Met50 projected from a loop of the target, a bacterial glutaredoxin, offering a flexible, greasy side chain to the starting nanobody. The binder's Glu33, Phe37, Phe47 and Met99 gathered around it. To one side lay the target's helix from Arg37 to Val44, and to the other its Cys11, Pro12 and Trp13.

Target sequence: MTVKVYSTKTCPWCVKVKEYLDSLHVAFDEVDVSADREAAMELVKKTKQMGVPVTQIEDRFIVGYDPGSLETCLREAGLL

Starting nanobody: QVQLQESGGGLVQPGGSLRLSCIASGRASSIYEMGWFRQVPGKERTFVSGIYFENGLTYYVNSVKGRFTISRDRAKNTVYLQMNSLKPEDTAVYYCAAMSPDREGAYWGQGTQVTVSS

Predicted starting complex, target first:
């Protein structure tokens, strides 16, 4: 899968990212970083910060709820 | 809004130990993760350790595994960093960070200096 959303169970902004991707009919995998040490460490390595949501589109990591960046990265990846 | 206050830094000899504390106050009930970063003058702040509040999952940068332990006191919105077997390379300003859904970026403390030197 070329799109992953890094999230926790109670993250409201993660819900908004997922709703945005759903509205665009973009498939994605979810990763619960609070239950996956490797994912938590990978996220910090790639973004240099803590926190969710983070959306991975191929090799790019978009921090936070950012529809503009999400749309741009999705179009560049040919997913829109 | 969340305020963070670190304490516990100081001067210690190589091989020594220190325990850092970070107390979160204000609208701290929604914090879902806290952790520690450190910064050497002239370099970027780098991750040290984090703890997720939901499951208590802890994780560490490789250079501190086995020497540093992050923990929390659920009752006081406080996290600790127990630093054992300290090396001169651990010298830095240590910053507490907290993540809350109230904002997209971290809340940061003011930092506490740790100096490992003979």
């Amino acid at each position: 899968m070329t799109v992953k959303v890094y999230s926790t169970k109670t993250c409201p902004w993660c819900v908004k990212v997922k709703e945005y991707l759903d509205s665009l009919h973009v498939a994605f995998d979810e990763v619960d970083v609070s239950a996956d040490r490797e994912a938590a460490m990978e996220l910090v390595k790639k973004t240099k910060q803590m926190g969710v949501p983070v959306t991975q589109i191929e090799d790019r990591f978009i921090v936070g709820y950012d529809p503009g960046s999400l749309e741009t990265c999705l179009r560049e990846a040919g997913l829109l | 809004q969340v305020q963070l206050q670190e304490s516990g830094g100081g001067l210690v000899q190589p091989g020594g130990s220190l325990r850092l504390s970070c107390i979160a106050s204000g609208r701290a009930s929604s914090i879902y993760e806290m952790g520690w970063f450190r910064q050497v003058p002239g370099k970027e702040r780098t991750f040290v350790s984090g703890i997720y509040f939901e499951n208590g999952l802890t994780y560490y940068v490789n250079s501190v595994k086995g020497r540093f332990t992050i923990s929390r006191d659920r009752a006081k919105n406080t996290v600790y960093l127990q630093m054992n077997s300290l090396k001169p390379e651990d010298t830095a300003v240590y910053y507490c960070a907290a993540m809350s859904p109230d904002r997209e970026g971290a809340y940061w403390g003011q930092g506490t200096q740790v100096t490992v030197s003979s």

Residues were numbered sequentially along each chain, without an antibody numbering scheme. Every structure and outcome here came from computational prediction, and none from experiment. Each trial made substitutions in the best binder so far, the parent, and was compared with it.

Trial 1 made M99Y in CDR3, where methionine had rested on the target's Met50 and Gly51. The substitution was expected to hurt. Tyrosine kept both contacts and added a hydrogen bond to the Gly51 backbone, but the binder's Tyr59 lost the target's Val44. In this setting, a local gain may have been paid for elsewhere.

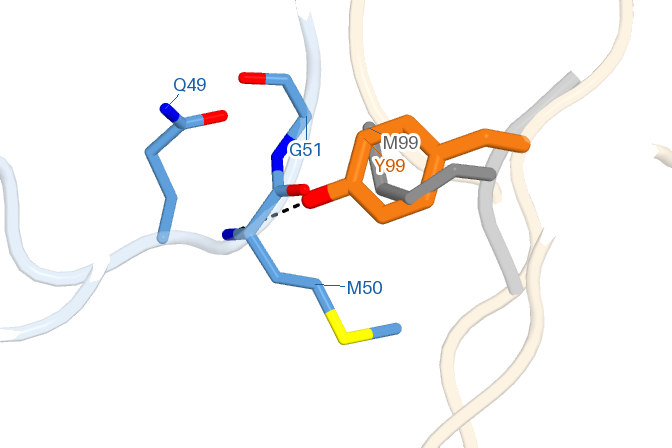
M99Y beside the target's Met50 and Gly51, with the old side chain gray, the new one orange and target residues blue. The close-ups each come from a single predicted structure, whose polar contacts are dashed; the text counts only contacts that most of the models share.

Trial 2, E104L, replaced a CDR3 glutamate that hydrogen-bonded to the backbone of the target's Tyr65. Little change was expected, and the parent stayed. Leucine gave up the bond and leaned on the target's Trp13, perhaps an even exchange.

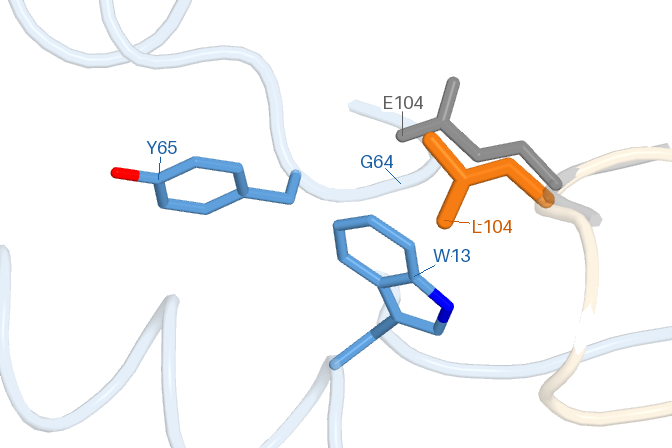
E104L with the target's Trp13, Gly64 and Tyr65.

In trial 3, Y32F removed the hydroxyl from a CDR1 tyrosine that touched the target's Val52 and hydrogen-bonded to its backbone. This was expected to hurt. The ring still met Val52, but the bond vanished and the binder's Phe47 left the target's Met50. A new salt bridge from the binder's Glu44 to the target's Lys48 did not compensate, suggesting that the hydroxyl helped seat the binder.

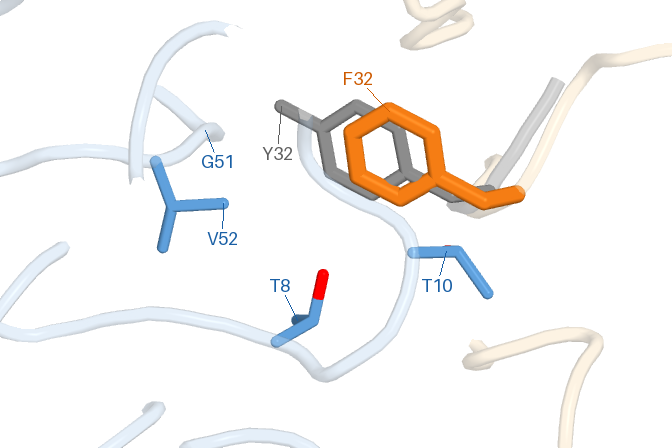
Y32F near the target's Gly51 and Val52.

Trial 4 introduced G35F at a CDR1 glycine that only grazed the target's Met50. It was expected to hurt badly, and no reliable complex could be modelled. Glycine's lack of a side chain probably left room that the interface needed.

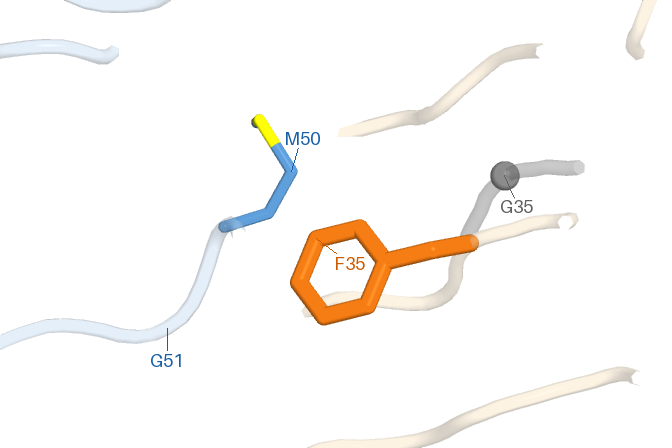
G35F with the target's Met50 and Gly51.

Trial 5 paired Y52F and L57F in CDR2. The tyrosine had lain against the target's Thr8, Val33 and Ser34, and the leucine along its Ser34 to Arg37. The pair was expected to make little difference. Both phenylalanines reproduced those contacts, so this patch seemed to accept more than one hydrophobic shape.

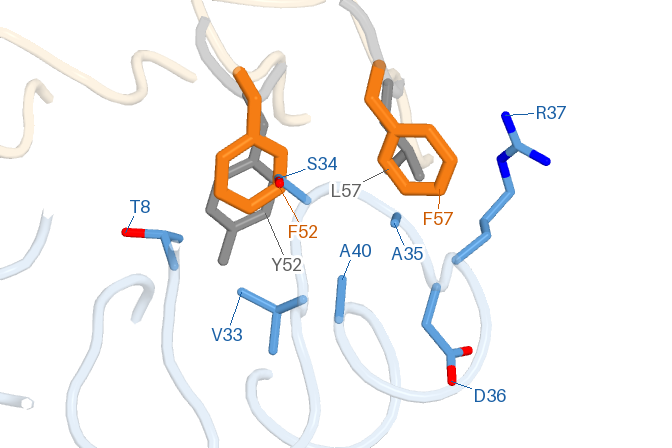
Y52F and L57F beside the target's Thr8 and Val33 to Arg37.

Trial 6 combined Y52W, at the same tyrosine, with N55E, where asparagine had hydrogen-bonded to the backbone of the target's Ser34. Again the expected effect was neutral. Tryptophan added a bond to the target's Val33 backbone, while glutamate merely touched Ser34, so gain and loss may have cancelled.

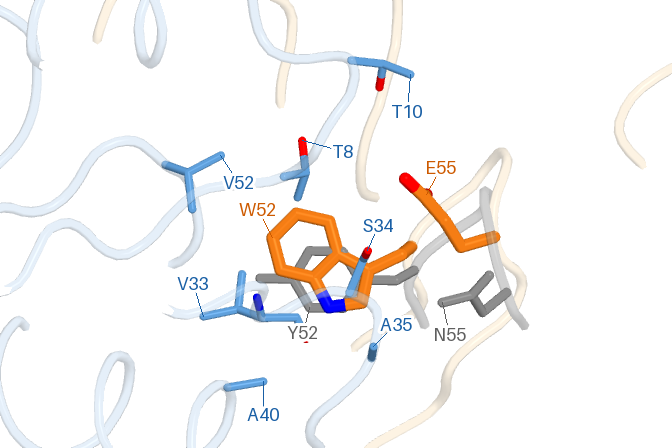
Y52W and N55E near the target's Thr8, Val33 and Ser34.

Trial 7 made P101D in CDR3. Proline had sat against the target's Pro12, with its backbone hydrogen-bonded to Trp13. The substitution was expected to help, and it entered the parent. Aspartate made the same contacts, which left the gain unexplained, although a negative charge near the start of a helix is often favorable.

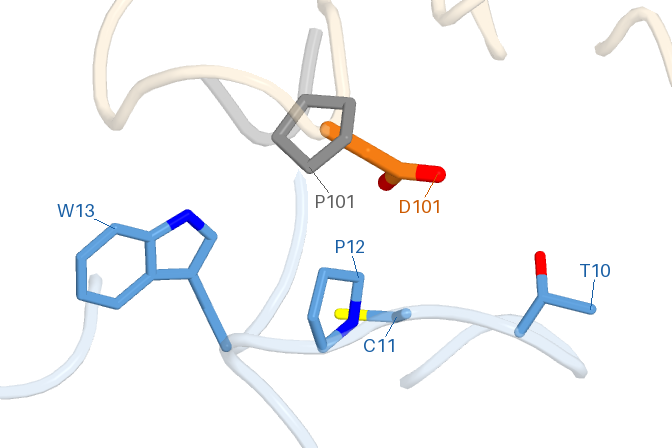
P101D with the target's Cys11, Pro12 and Trp13.

Trial 8 joined Y59F and E104D. The binder's Tyr59, in CDR2, had covered the target's Arg37, Ala40, Met41 and Val44, while Glu104 now touched the target's Trp13 as well as bonding to Tyr65. Together they were expected to hurt. Aspartate kept its predecessor's contacts and added Gly64, but phenylalanine lost Val44. Poorer coverage of the helix was a possible cause, though neither substitution was tested alone.

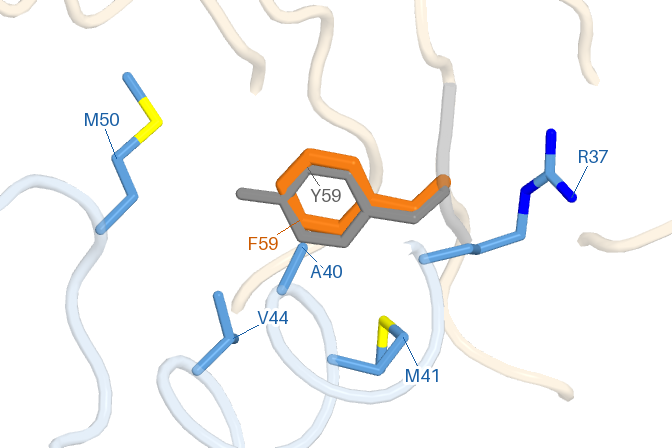
Y59F against the target's Arg37, Ala40, Met41 and Val44.

In trial 9, Y59E replaced that same helix-covering ring, and D101V replaced the aspartate beside the target's Pro12 and Trp13. The pair was expected to hurt severely. No trustworthy arrangement emerged, so the cause was uncertain, but a carboxylate would be a poor partner for the target's Met41 and Val44.

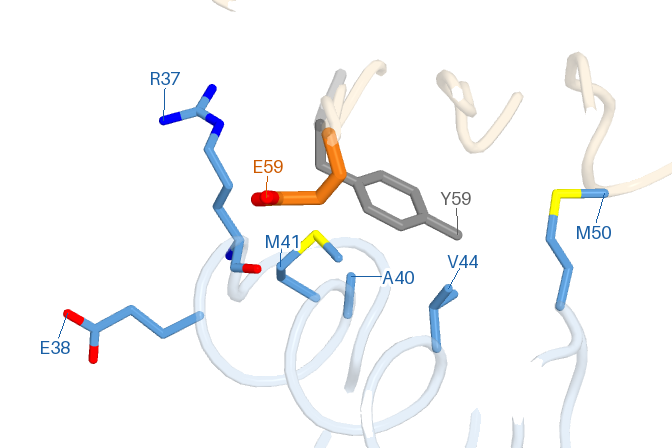
Y59E, with the variant laid onto the earlier design's pose, near the target's Arg37, Met41 and Val44.

Trial 10 tried E104Q at the glutamate that touched the target's Trp13 and bonded to the Tyr65 backbone. Expected to help, it was carried forward. Glutamine preserved both interactions and also nestled against Tyr65. A neutral amide of the same length plausibly suited these aromatic surroundings better than a charge.

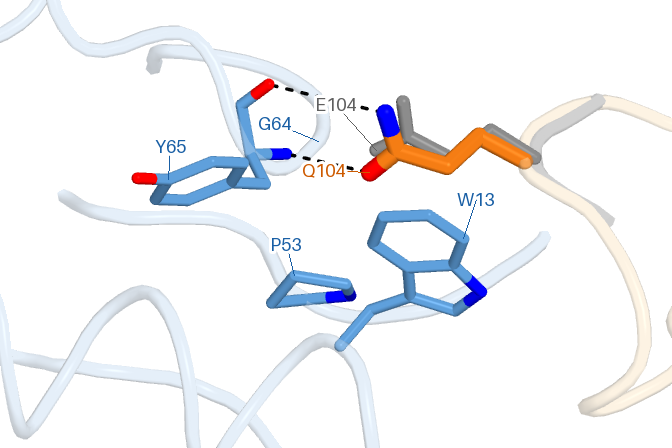
E104Q with the target's Trp13, Gly64 and Tyr65.

Trial 11 brought M99Y together with D101Y. Methionine had contacted the target's Met50 and Gly51, and aspartate its Pro12 and Trp13. This combination was expected to help, and both tyrosines joined the parent. The binder's Tyr99 bonded to the Met50 backbone, while Tyr101 hydrogen-bonded to the target's Thr8 and Thr10 and spread over Thr10, Cys11 and Pro12. That wider reach offered an explanation, especially given trial 1, but the two tyrosines may have depended on each other.

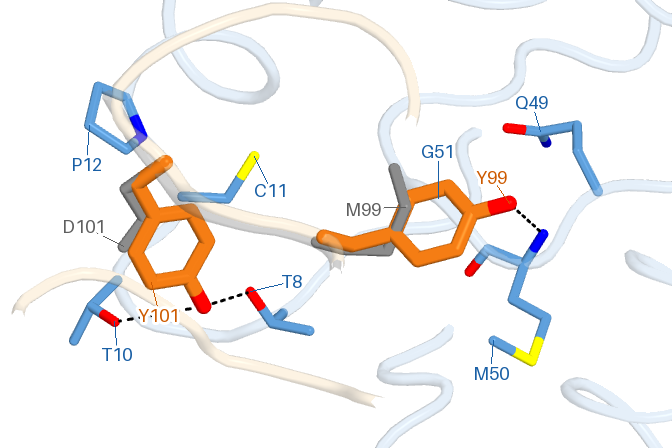
M99Y and D101Y with the target's Thr8, Thr10 to Pro12, Met50 and Gly51.

Trial 12 made Y52L, at the ring touching the target's Val33 and Ser34, and Y101R, at the ring bonded to its Thr8 and Thr10. They were expected to hurt greatly. Leucine retained the old contacts, whereas arginine held only Pro12 and made none of the hydrogen bonds. A long, positive side chain probably fitted poorly there, though leucine could have shared the blame.

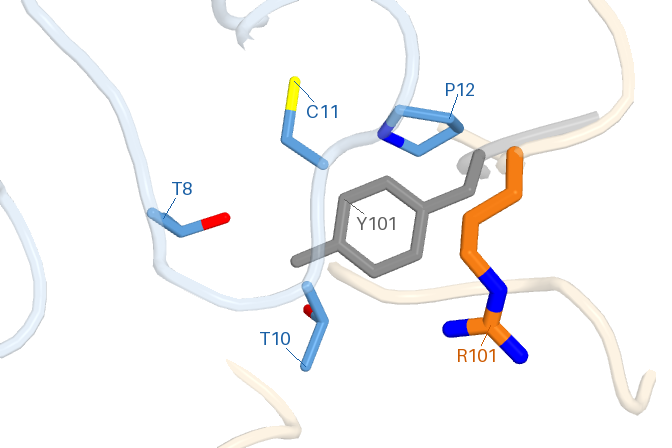
Y101R beside the target's Thr8, Thr10, Cys11 and Pro12.

Trial 13 combined Y32A and Q104W, replacing residues hydrogen-bonded to the backbones of the target's Val52 and Tyr65, respectively. The variant was expected to hurt by a wide margin. Alanine made no lasting contact, and tryptophan touched the target's Trp13 and Gly64 but lost Tyr65. Removing both backbone anchors at once was the likely trouble.

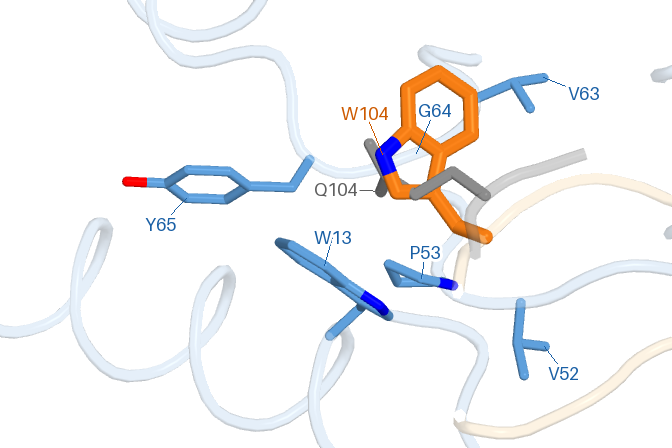
Q104W among the target's Trp13, Gly64 and Tyr65.

In trial 14, Y32F accompanied Y99P. The binder's Tyr32 had bonded to the target's Val52 backbone, and Tyr99 to that of Met50. These substitutions were expected to hurt. Phenylalanine moved to the target's Pro12, proline kept only Gly51, and the binder's Tyr101 lost its bond to the target's Thr8. Although the binder's Glu33 picked up backbone bonds to Gly51 and Val52, the shifted interface appeared to fit less well.

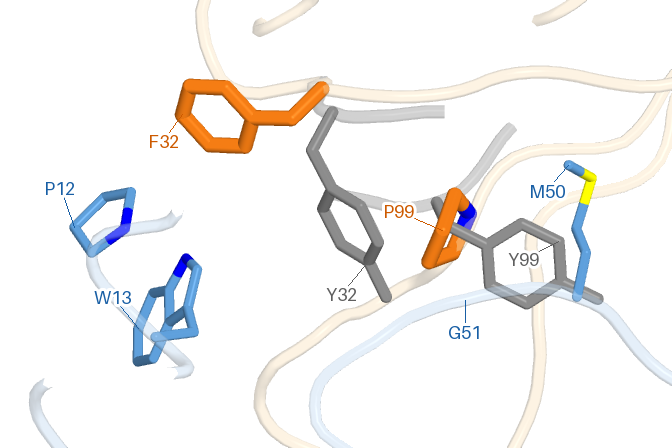
Y32F and Y99P, with the old binder laid onto the new pose, near the target's Pro12, Met50 and Gly51.

Trial 15 tested L57F alone, at a leucine then touching the target's Ala35 and Arg37. No real change was expected, so leucine remained. The ring extended to the target's Ser34 and Asp36, but a broader footprint on this polar stretch apparently added little.

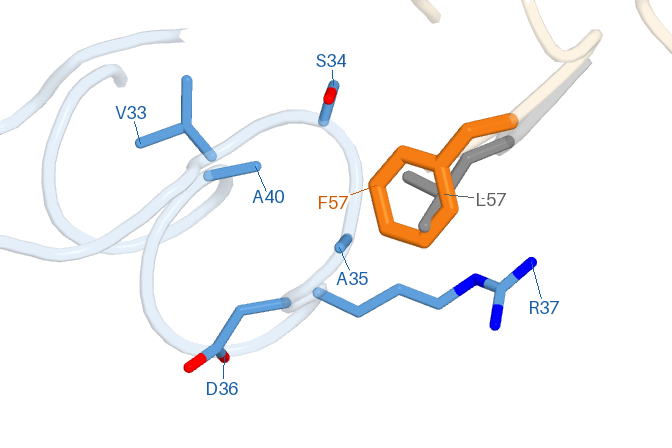
L57F along the target's Ser34 to Arg37.

Trial 16 paired Y52F, beside the target's Val33 and Ser34, with Y101D, at the tyrosine spanning its Thr8 to Trp13. The expected result was about level with the parent. Phenylalanine gained the target's Ala40, while aspartate lost the threonine bonds and kept Pro12 and Trp13. Those bonds thus seemed dispensable in this combination, a caution against crediting Tyr101 alone for trial 11.

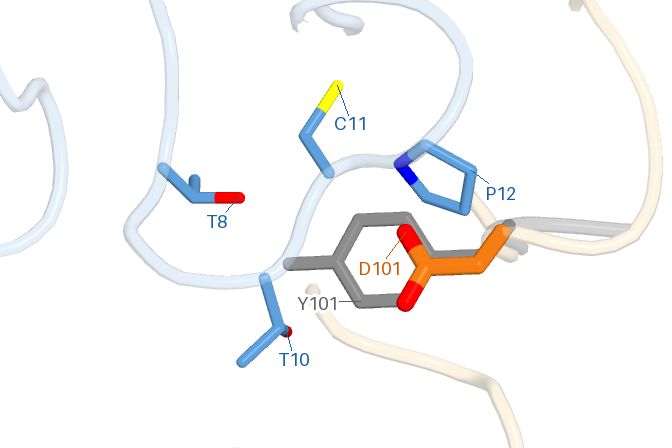
Y101D with the target's Thr8, Thr10, Cys11 and Pro12.

Trial 17 made E33V in CDR1 and Y99N in CDR3. Both old residues had touched the target's Met50, with the tyrosine also bonding to its backbone and contacting Gly51. The pair was expected to help and became part of the parent. Valine stayed on Met50, asparagine touched only Gly51, and the binder's Tyr52 now bonded to the Met50 backbone, though Tyr101 lost its bond to the target's Trp13. Removing a charge beside methionine, relieving crowding, or both could have accounted for the gain.

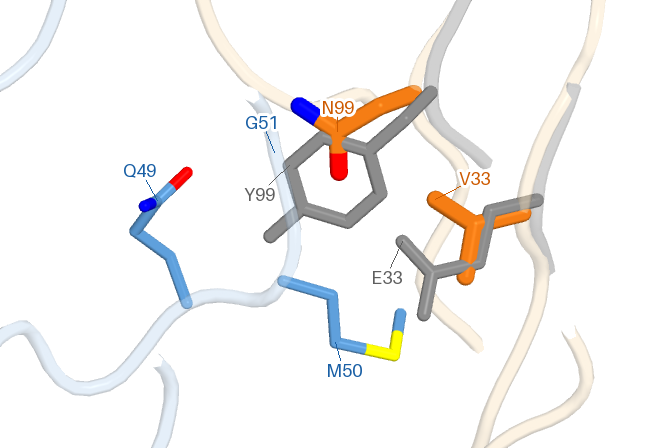
E33V and Y99N around the target's Gln49, Met50 and Gly51.

Trial 18 placed G35R at the glycine just within reach of the target's Met50. It was expected to hurt substantially. Arginine contacted Met50, but the binder's framework residue Phe37 lost the target's Val44, Gln49 and Met50. As with phenylalanine in trial 4, added bulk seemed to intrude on needed space.

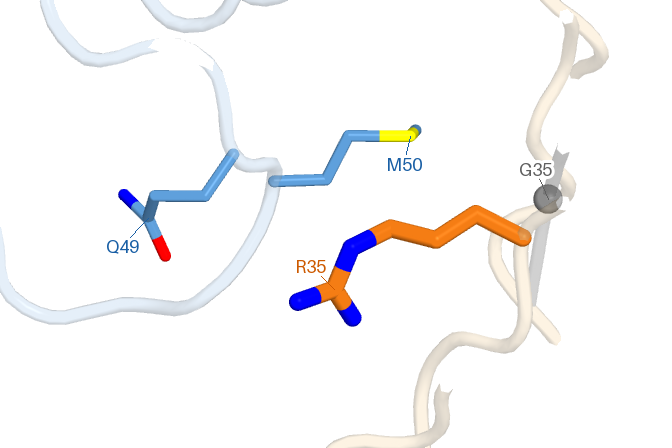
G35R with the target's Gln49 and Met50.

Trial 19 made T58S in CDR2, where threonine's backbone had hydrogen-bonded to the target's Arg37. The expected effect was negligible, and threonine was retained. Serine kept the bond, as suited a main-chain interaction, although the binder's Asn55 lost some contact with the target's Ser34.

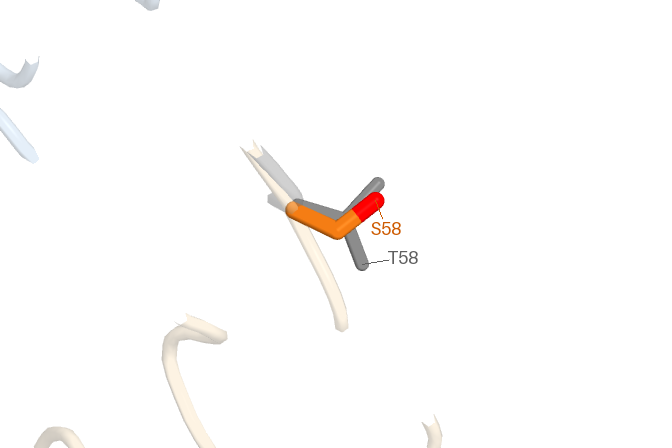
T58S, with no target residue close enough to be drawn.

The best design overall came from trial 17. It differed from the start by E33V, M99N, P101Y and E104Q, and its confidently modelled interface was predicted to be far better.

Final nanobody: QVQLQESGGGLVQPGGSLRLSCIASGRASSIYVMGWFRQVPGKERTFVSGIYFENGLTYYVNSVKGRFTISRDRAKNTVYLQMNSLKPEDTAVYYCAANSYDRQGAYWGQGTQVTVSS

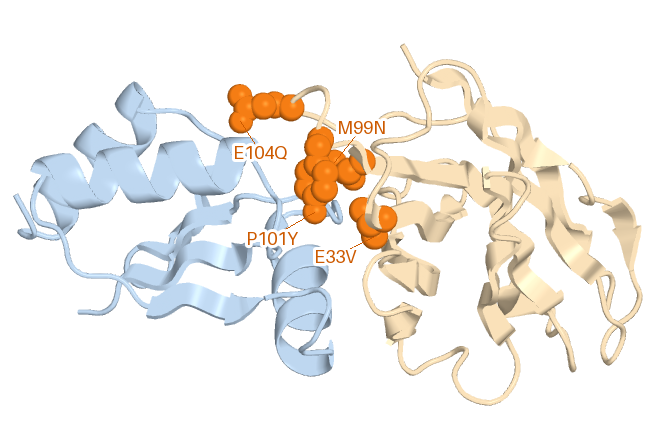
The whole final complex, with the target pale blue, the binder pale orange and side chains that differ from the start as orange spheres.

For this target, the predictions favored a roomy, hydrophobic seat for Met50, formed by the binder's Val33, Phe37 and Phe47, with glycine at 35. Asn99 suited the neighboring target Gly51, at least in company with Val33. They also favored two anchors on the target's backbone: the binder's Tyr32 bonding to Val52, and its neutral Gln104 bonding to Tyr65 beside Trp13.

Binder position 101 did well with tyrosine or aspartate near the target's Pro12, and Tyr59 was best left covering the target's helix from Arg37 to Val44. Binder position 52 tolerated other aromatic rings, 57 accepted leucine or phenylalanine, and 58 threonine or serine. The predictions argued against bulk at 35 and loss of the hydroxyl at 32. Less certainly, because these came in pairs, they disfavored replacing Tyr59, arginine or valine at 101, and tryptophan at 104.